Q: The target is an archaeal STAS domain-containing protein: MEIKTIGDVKVAVIVPRFDSRTAEEVETAFTALIEKGTKRLLCDFSMTKYISSAGLRVLLSTAKKLQKSGGPLVLCSLSPNVREVFEIAGLTPLFTIYDSVGRALKDLEWKDNKTECRAKCIISSW

The starting nanobody, numbered sequentially along its chain, is: DVQLQASGGGSVQAGGSLRLSCVASQNTSNFISMGWYRQVPGSQRERVALIVGDFTDYAGSVEGRFTISRDNAKNSIYLQMNNLKPEDSAVYYCRAGLSGAYWGQGTQVTVSS

Folding the sequences together gives this model.
Amino acid sequence: MEIKTIGDVKVAVIVPRFDSRTAEEVETAFTALIEKGTKRLLCDFSMTKYISSAGLRVLLSTAKKLQKSGGPLVLCSLSPNVREVFEIAGLTPLFTIYDSVGRALKDLEWKDNKTECRAKCIISSW
Amino acid sequence: DVQLQASGGGSVQAGGSLRLSCVASQNTSNFISMGWYRQVPGSQRERVALIVGDFTDYAGSVEGRFTISRDNAKNSIYLQMNNLKPEDSAVYYCRAGLSGAYWGQGTQVTVSS
């Protein structure tokens, strides 16, 4: 599984089949990232063609671990078939889902720039 | 098609316990997810408990008091409800995800103070 770093965001490119055969490997990788201090994890499903309940369980347990360290689990680029599995399972409301990696990163970058600007403005007024 | 039959509702005084059952027409190990929802007249149906594989999760208002479990040998899921409060009064529905979303018929839970 490919993992990219963009700013303080880890972008995990999810495997083509996220099922019982791959779930443990993905879960191990996510656990390691969180233990090393990752707070923002973006799951890129652009290559993912199939997800099972085993894959959904990993996403849910990962989201719960991230909740403790302060950041939501963010998903992007779900195919219609993969999104349908989330909807059938009733899990769509539990995640923040973007249409693309670019949309997700832009939203996070915009918030960071706005926060940094406010801090600089306060300091400059001294 | 999947048939779900919920049962075990009834009336109980505050602090009491009830155990809800949901029997499926096929092996519950085949389901993507299962869960319990509840609805009070005039409100939206809310999720109470979720089970996906070995992962369980609960609404904050019931955490520590309710336990979802699964028995695949009986094609069933359960909701053990302890320390019941009047605000837990609702119609309870089971839900399963397989090829689509399937709902059981509701079972009424009434908690009197």

A: All structures and binding effects here are computed estimates that experiments would have to confirm.

Q: Is the M34I mutant a stronger binder than the starting design?

A: Yes, it is predicted to be stronger, and M34I is kept. Neither side chain at this CDR1 position makes steady contact with the target, and the binder's I32 loses its packing against target V85. The contacts don't explain the gain.

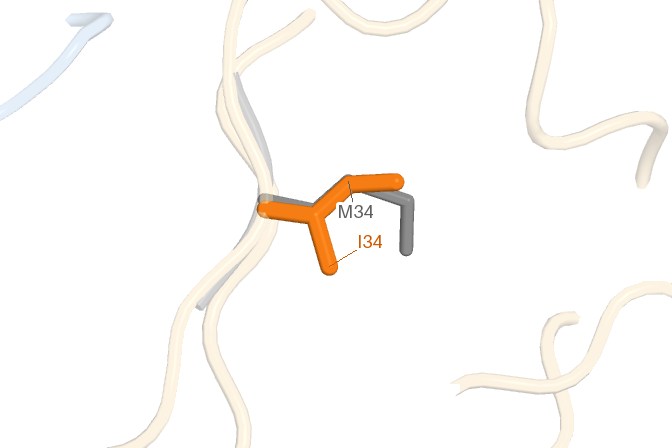
M34I, with the old side chain gray and the new orange; target residues, blue in these close-ups, are too distant to appear. These views use one predicted model apiece and draw its polar contacts as dashes; the text follows the consensus of the predictions, so the two can differ.

Q: Would G97P outcompete the best design so far for the target?

A: No, it is expected to lose badly. The binder's G97, in CDR3, just grazes target I88, and with proline no reliable pose emerges. Proline's rigid ring may distort the loop or crowd the target.

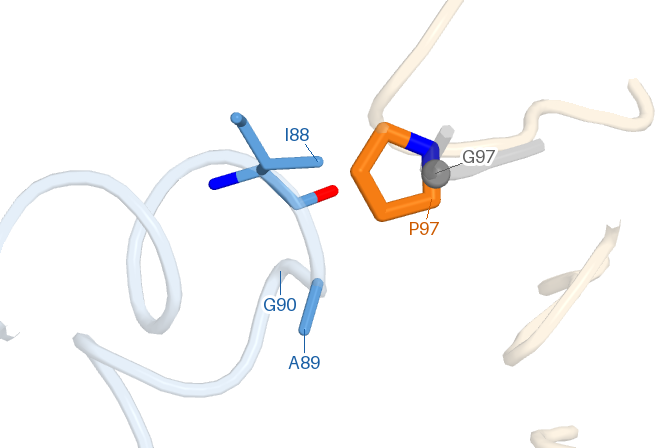
G97P overlaid on the earlier pose, beside target I88, A89 and G90.

Q: Does R95E strengthen, weaken or preserve binding?

A: It weakens it greatly, by this estimate. In CDR3, R95 hydrogen-bonds to the backbone of target E87, I88 and A89, whereas glutamate only brushes I88 and cannot donate hydrogen bonds to carbonyl oxygens. The binder's I32 and S33 also lose their hold on target A89. New contacts, from binder I32 to target V85 and binder R47 to the target's G90 backbone, apparently cannot compensate.

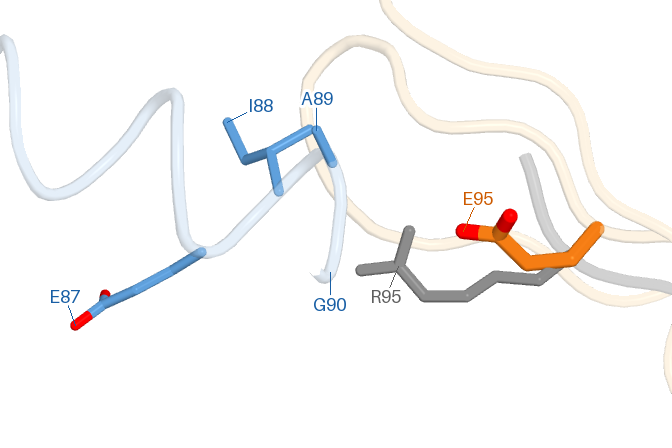
R95E beside target E87, I88, A89 and G90.

Q: Does R95L weaken or strengthen the binder's grip?

A: It weakens the predicted grip sharply, leaving no dependable pose. Leucine removes the charge altogether but offers the target backbone no hydrogen bond, which suggests that a donor matters here.

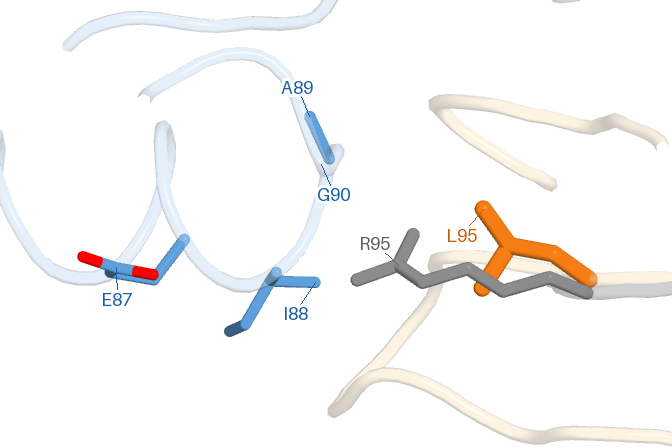
R95L overlaid on the earlier pose, beside target E87 through G90.

Q: Relative to the best design so far, is I32W tighter or looser?

A: Much looser, as modelled. In CDR1, I32 rests against target S53 and A89, while the tryptophan mutant finds no convincing placement. The large indole is probably too bulky for that space.

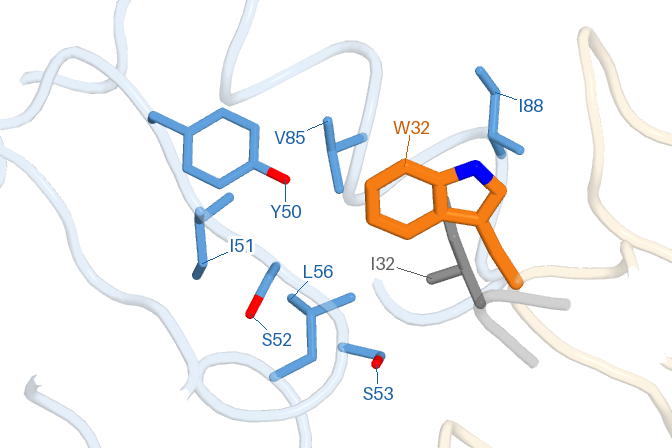
I32W near target S53, L56, V85 and I88.

Q: Does R95Y improve or worsen binding?

A: Neither; it looks neutral in the predictions, so arginine stays. Tyrosine keeps a hydrogen bond to the target's I88 backbone, though not those to E87 and A89, and binder I32 regains target V85. A long side chain with a donor at its tip seems sufficient, even without positive charge.

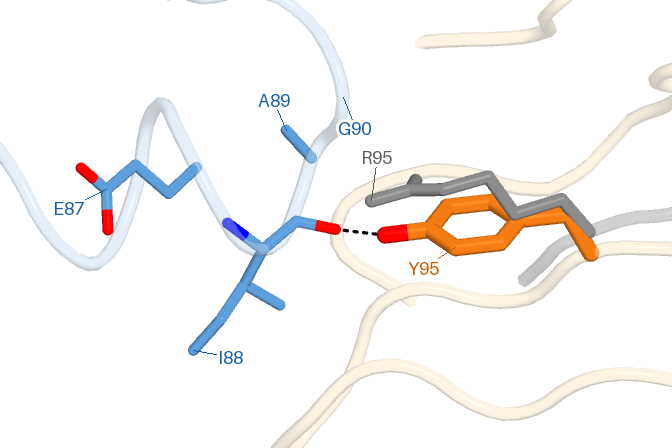
R95Y beside target E87, I88, A89 and G90.

Q: Is G97R a stronger binder than the best design so far?

A: No, it is predicted to be far weaker. Glycine's light touch on target I88 gives way to an unresolved pose, plausibly because a long, charged side chain has no room here.

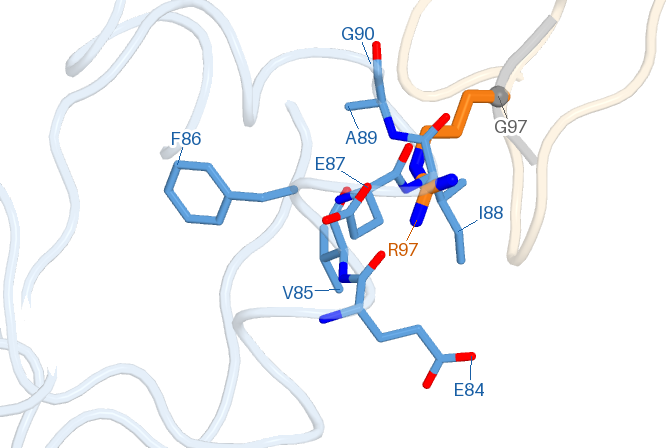
G97R overlaid on the earlier pose, beside target E84 through G90.

Q: Would G97N outcompete the best design so far?

A: No, it is expected to lose by a wide margin, again without a trustworthy pose. Even asparagine may be too large, or too polar, to sit against the target's hydrophobic I88.

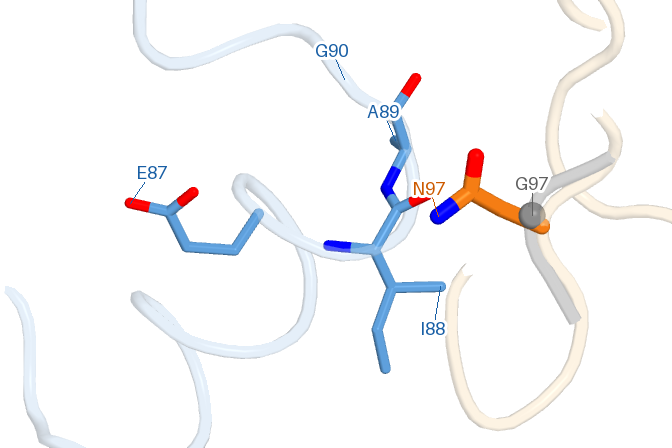
G97N overlaid on the earlier pose, beside target E87 through G90.

Q: What is the best estimate for D57F: stronger, weaker or preserved binding?

A: Much weaker, by this estimate. The binder's D57, in CDR2, forms a salt bridge with target K64, and phenylalanine trades it for packing against target L94. A bulky nonpolar ring may be a poor neighbor for that lysine, though this change alone cannot separate the lost bridge from the added ring.

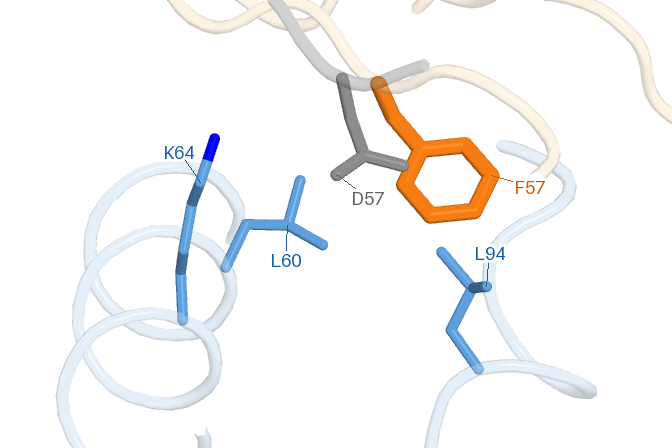
D57F near target L60, K64 and L94.

Q: Does G100L weaken or strengthen the grip?

A: It weakens it severely in the prediction. G100, in CDR3, makes only glancing contact with target I88, and the leucine mutant has no settled pose. The loop may need glycine's small size or backbone freedom.

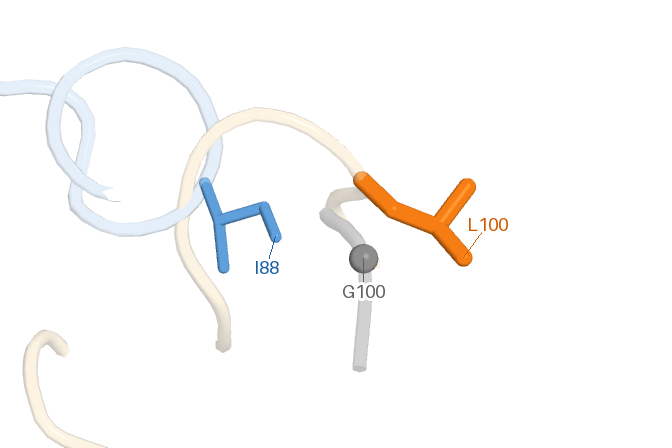
G100L overlaid on the earlier pose, beside target I88.

Q: Is G53D a tighter or a looser binder than the best design so far?

A: Tighter, as computed, so G53D is carried forward with M34I. This CDR2 glycine has no lasting target contact. Aspartate packs against target S53, A54 and R57 and forms a salt bridge with that arginine. The binder's D54 pairs with R57 too, so a second carboxylate by this positive charge likely explains the gain.

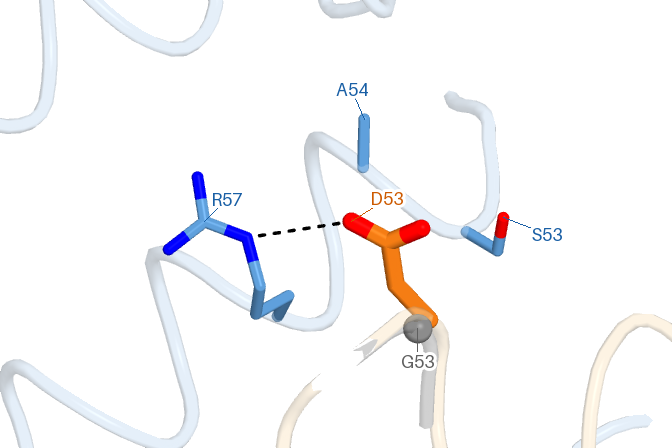
G53D beside target S53, A54 and R57.

Q: Does G100M improve or worsen binding?

A: It worsens predicted binding greatly. Glycine's faint contact with target I88 is again replaced by an uncertain pose. Flexible methionine does no better than branched leucine, suggesting little tolerance for bulk here.

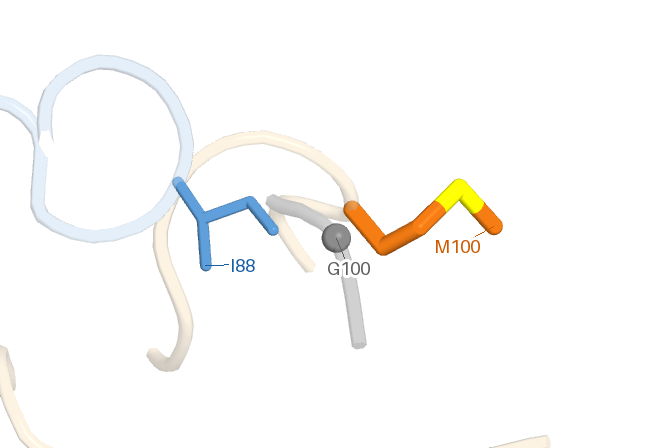
G100M overlaid on the earlier pose, beside target I88.

Q: Is L50H a stronger binder than the best design so far?

A: No, far weaker by prediction. The binder's L50, in CDR2, lies against target L91, and with histidine no credible pose is found. A flat, polar ring probably suits this hydrophobic contact poorly.

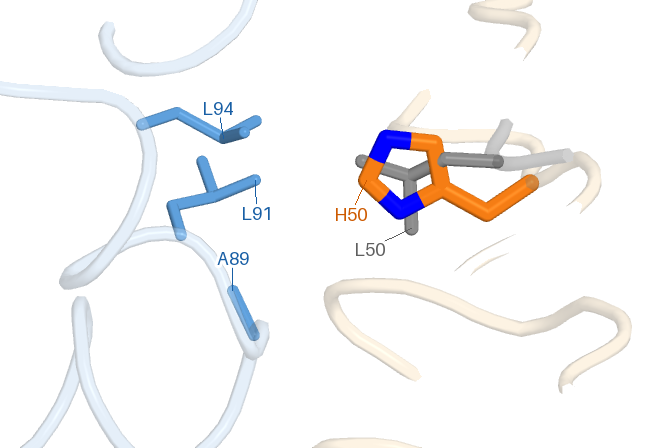
L50H overlaid on the earlier pose, near target A89, L91 and L94.

Q: Would V52I outcompete the best design so far?

A: Plausibly not; the predictions are evenly matched, and valine stays. In CDR2, V52 nestles among target S53, L56, L60 and L91. Isoleucine exchanges the L60 contact for one with target R57, while binder D53 slips off target S53 and A54. The extra carbon seems to rearrange the packing without improving it.

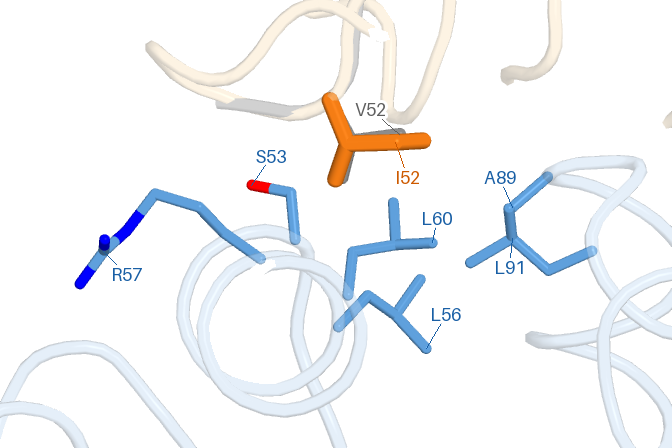
V52I among target S53, L56, R57, L60 and L91.

Q: Does V52Y strengthen, weaken or preserve binding?

A: It weakens it greatly, by this estimate, and no reliable pose remains. The space by target L56, L60 and L91 accepts valine or isoleucine, but tyrosine's ring and hydroxyl probably overfill it.

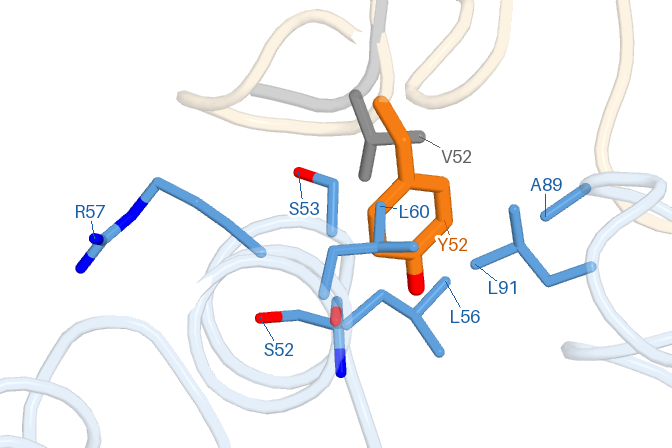
V52Y overlaid on the earlier pose, among target S53, L56, L60 and L91.

Q: Does D57E weaken or strengthen the grip?

A: Neither; the modelled grip is essentially unchanged, and aspartate stays. Glutamate loses the salt bridge to target K64 and makes no steady contact, so the bridge itself looks dispensable. Phenylalanine's penalty may therefore come from its bulk or from removing the negative charge.

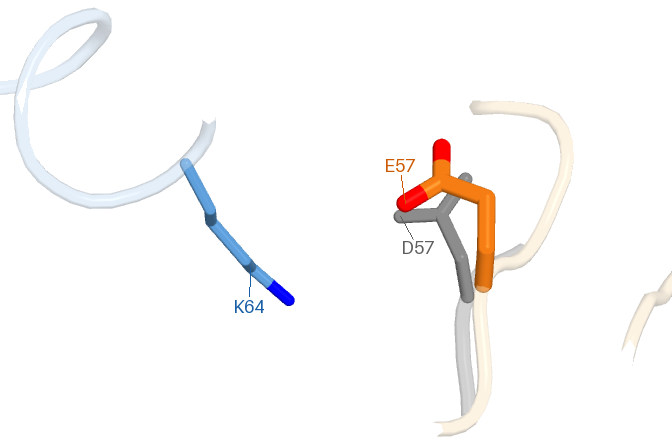
D57E near target K64.

Q: Is L50V tighter or looser than the best design so far?

A: Far looser, as predicted. Valine loses leucine's packing on target L91 and only skims A89 and G90. The pose shifts: binder I32 now meets target S53, L56 and R57, while binder V52 leaves target S53 and L56, and binder D53 leaves target S53. Leucine's reach appears to help seat the whole interface.

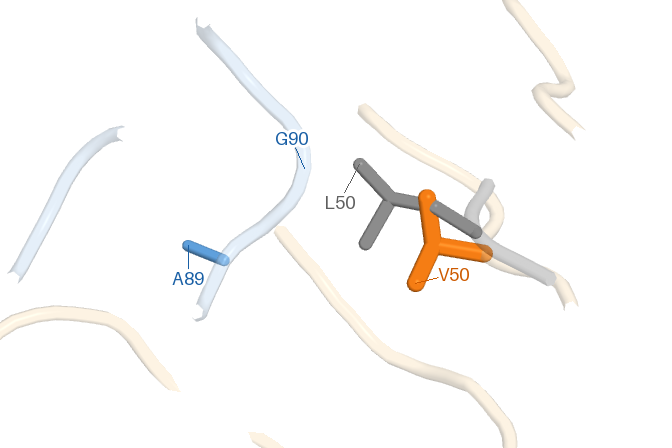
L50V near target A89 and G90, with the old binder overlaid on the new pose.

Q: Does G97A improve or worsen binding?

A: It improves predicted binding, and G97A is kept. Alanine packs against target I88, which glycine only grazes. Binder V52 also gains target R57, although binder D53 loses target S53 and A54, and R95 drops its bond to target E87. One methyl group seems to fill a gap that cannot accommodate proline, asparagine or arginine.

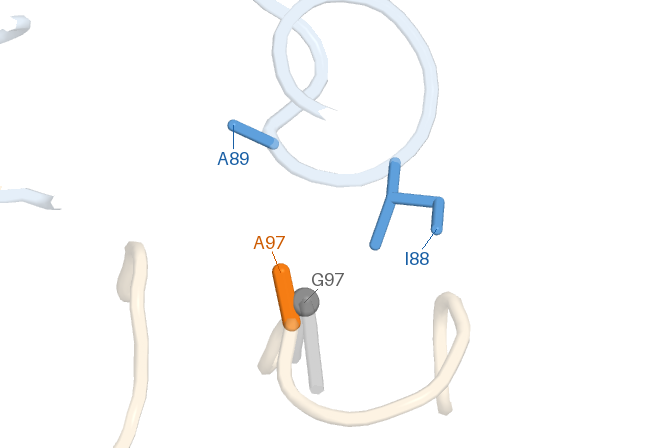
G97A beside target I88 and A89.

Q: Is R95I a stronger binder than the best design so far?

A: No, it is computed to be much weaker. Arginine's hydrogen bonds to the backbone of target I88 and A89 give way to a slight touch on I88, and the binder adopts a different pose. Like leucine and glutamate, isoleucine lacks the side-chain donor that arginine and tyrosine share.

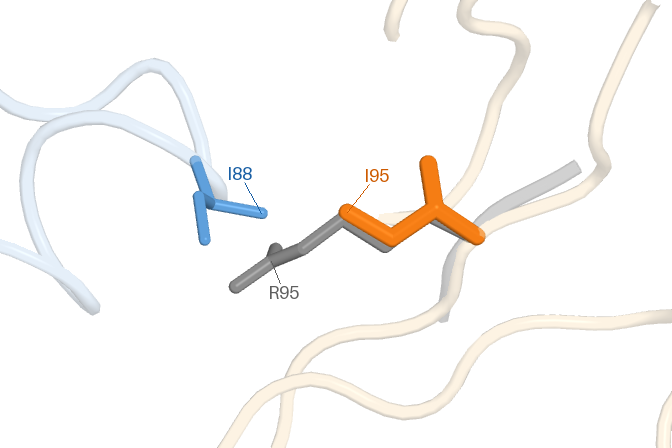
R95I near target I88, with the old binder overlaid on the new pose.

Q: Which design is best overall?

A: The one carrying M34I, G53D and G97A, which has a confidently modelled interface and is predicted to bind far better than the start: DVQLQASGGGSVQAGGSLRLSCVASQNTSNFISIGWYRQVPGSQRERVALIVDDFTDYAGSVEGRFTISRDNAKNSIYLQMNNLKPEDSAVYYCRAALSGAYWGQGTQVTVSS

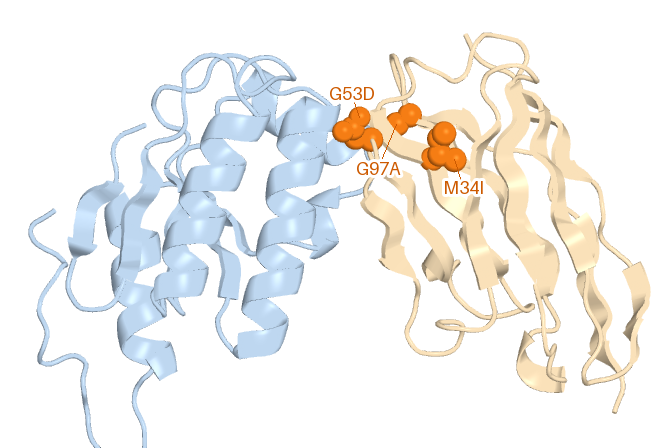
The final complex, with the target pale blue, the binder pale orange and the changed side chains as orange spheres.

Q: What does this target want from a binder?

A: The predictions favor aliphatic side chains of the right size against its hydrophobic helical surface: leucine at binder position 50 for target L91, and valine or isoleucine at 52 by target L56 and L91. Binder F55 lies along target R57, L60, S61 and K64, though no mutant tests it.

They also favor acids near the target's basic residues, with binder D53 and D54 at target R57, and aspartate or glutamate at binder 57 near target K64. The target's backbone around I88 and A89 calls for hydrogen bonds, supplied by arginine or tyrosine at binder 95 and by the untested S33. Near target I88, alanine does best at binder 97 and glycine at 100. Isoleucine is preferred at 34, for reasons the contacts don't reveal.

The changes to avoid, by these estimates, are large rings at binder positions 32, 52 and 57, a shorter or polar residue at 50, a side chain without a donor at 95, anything larger than alanine at 97, and bulk at 100.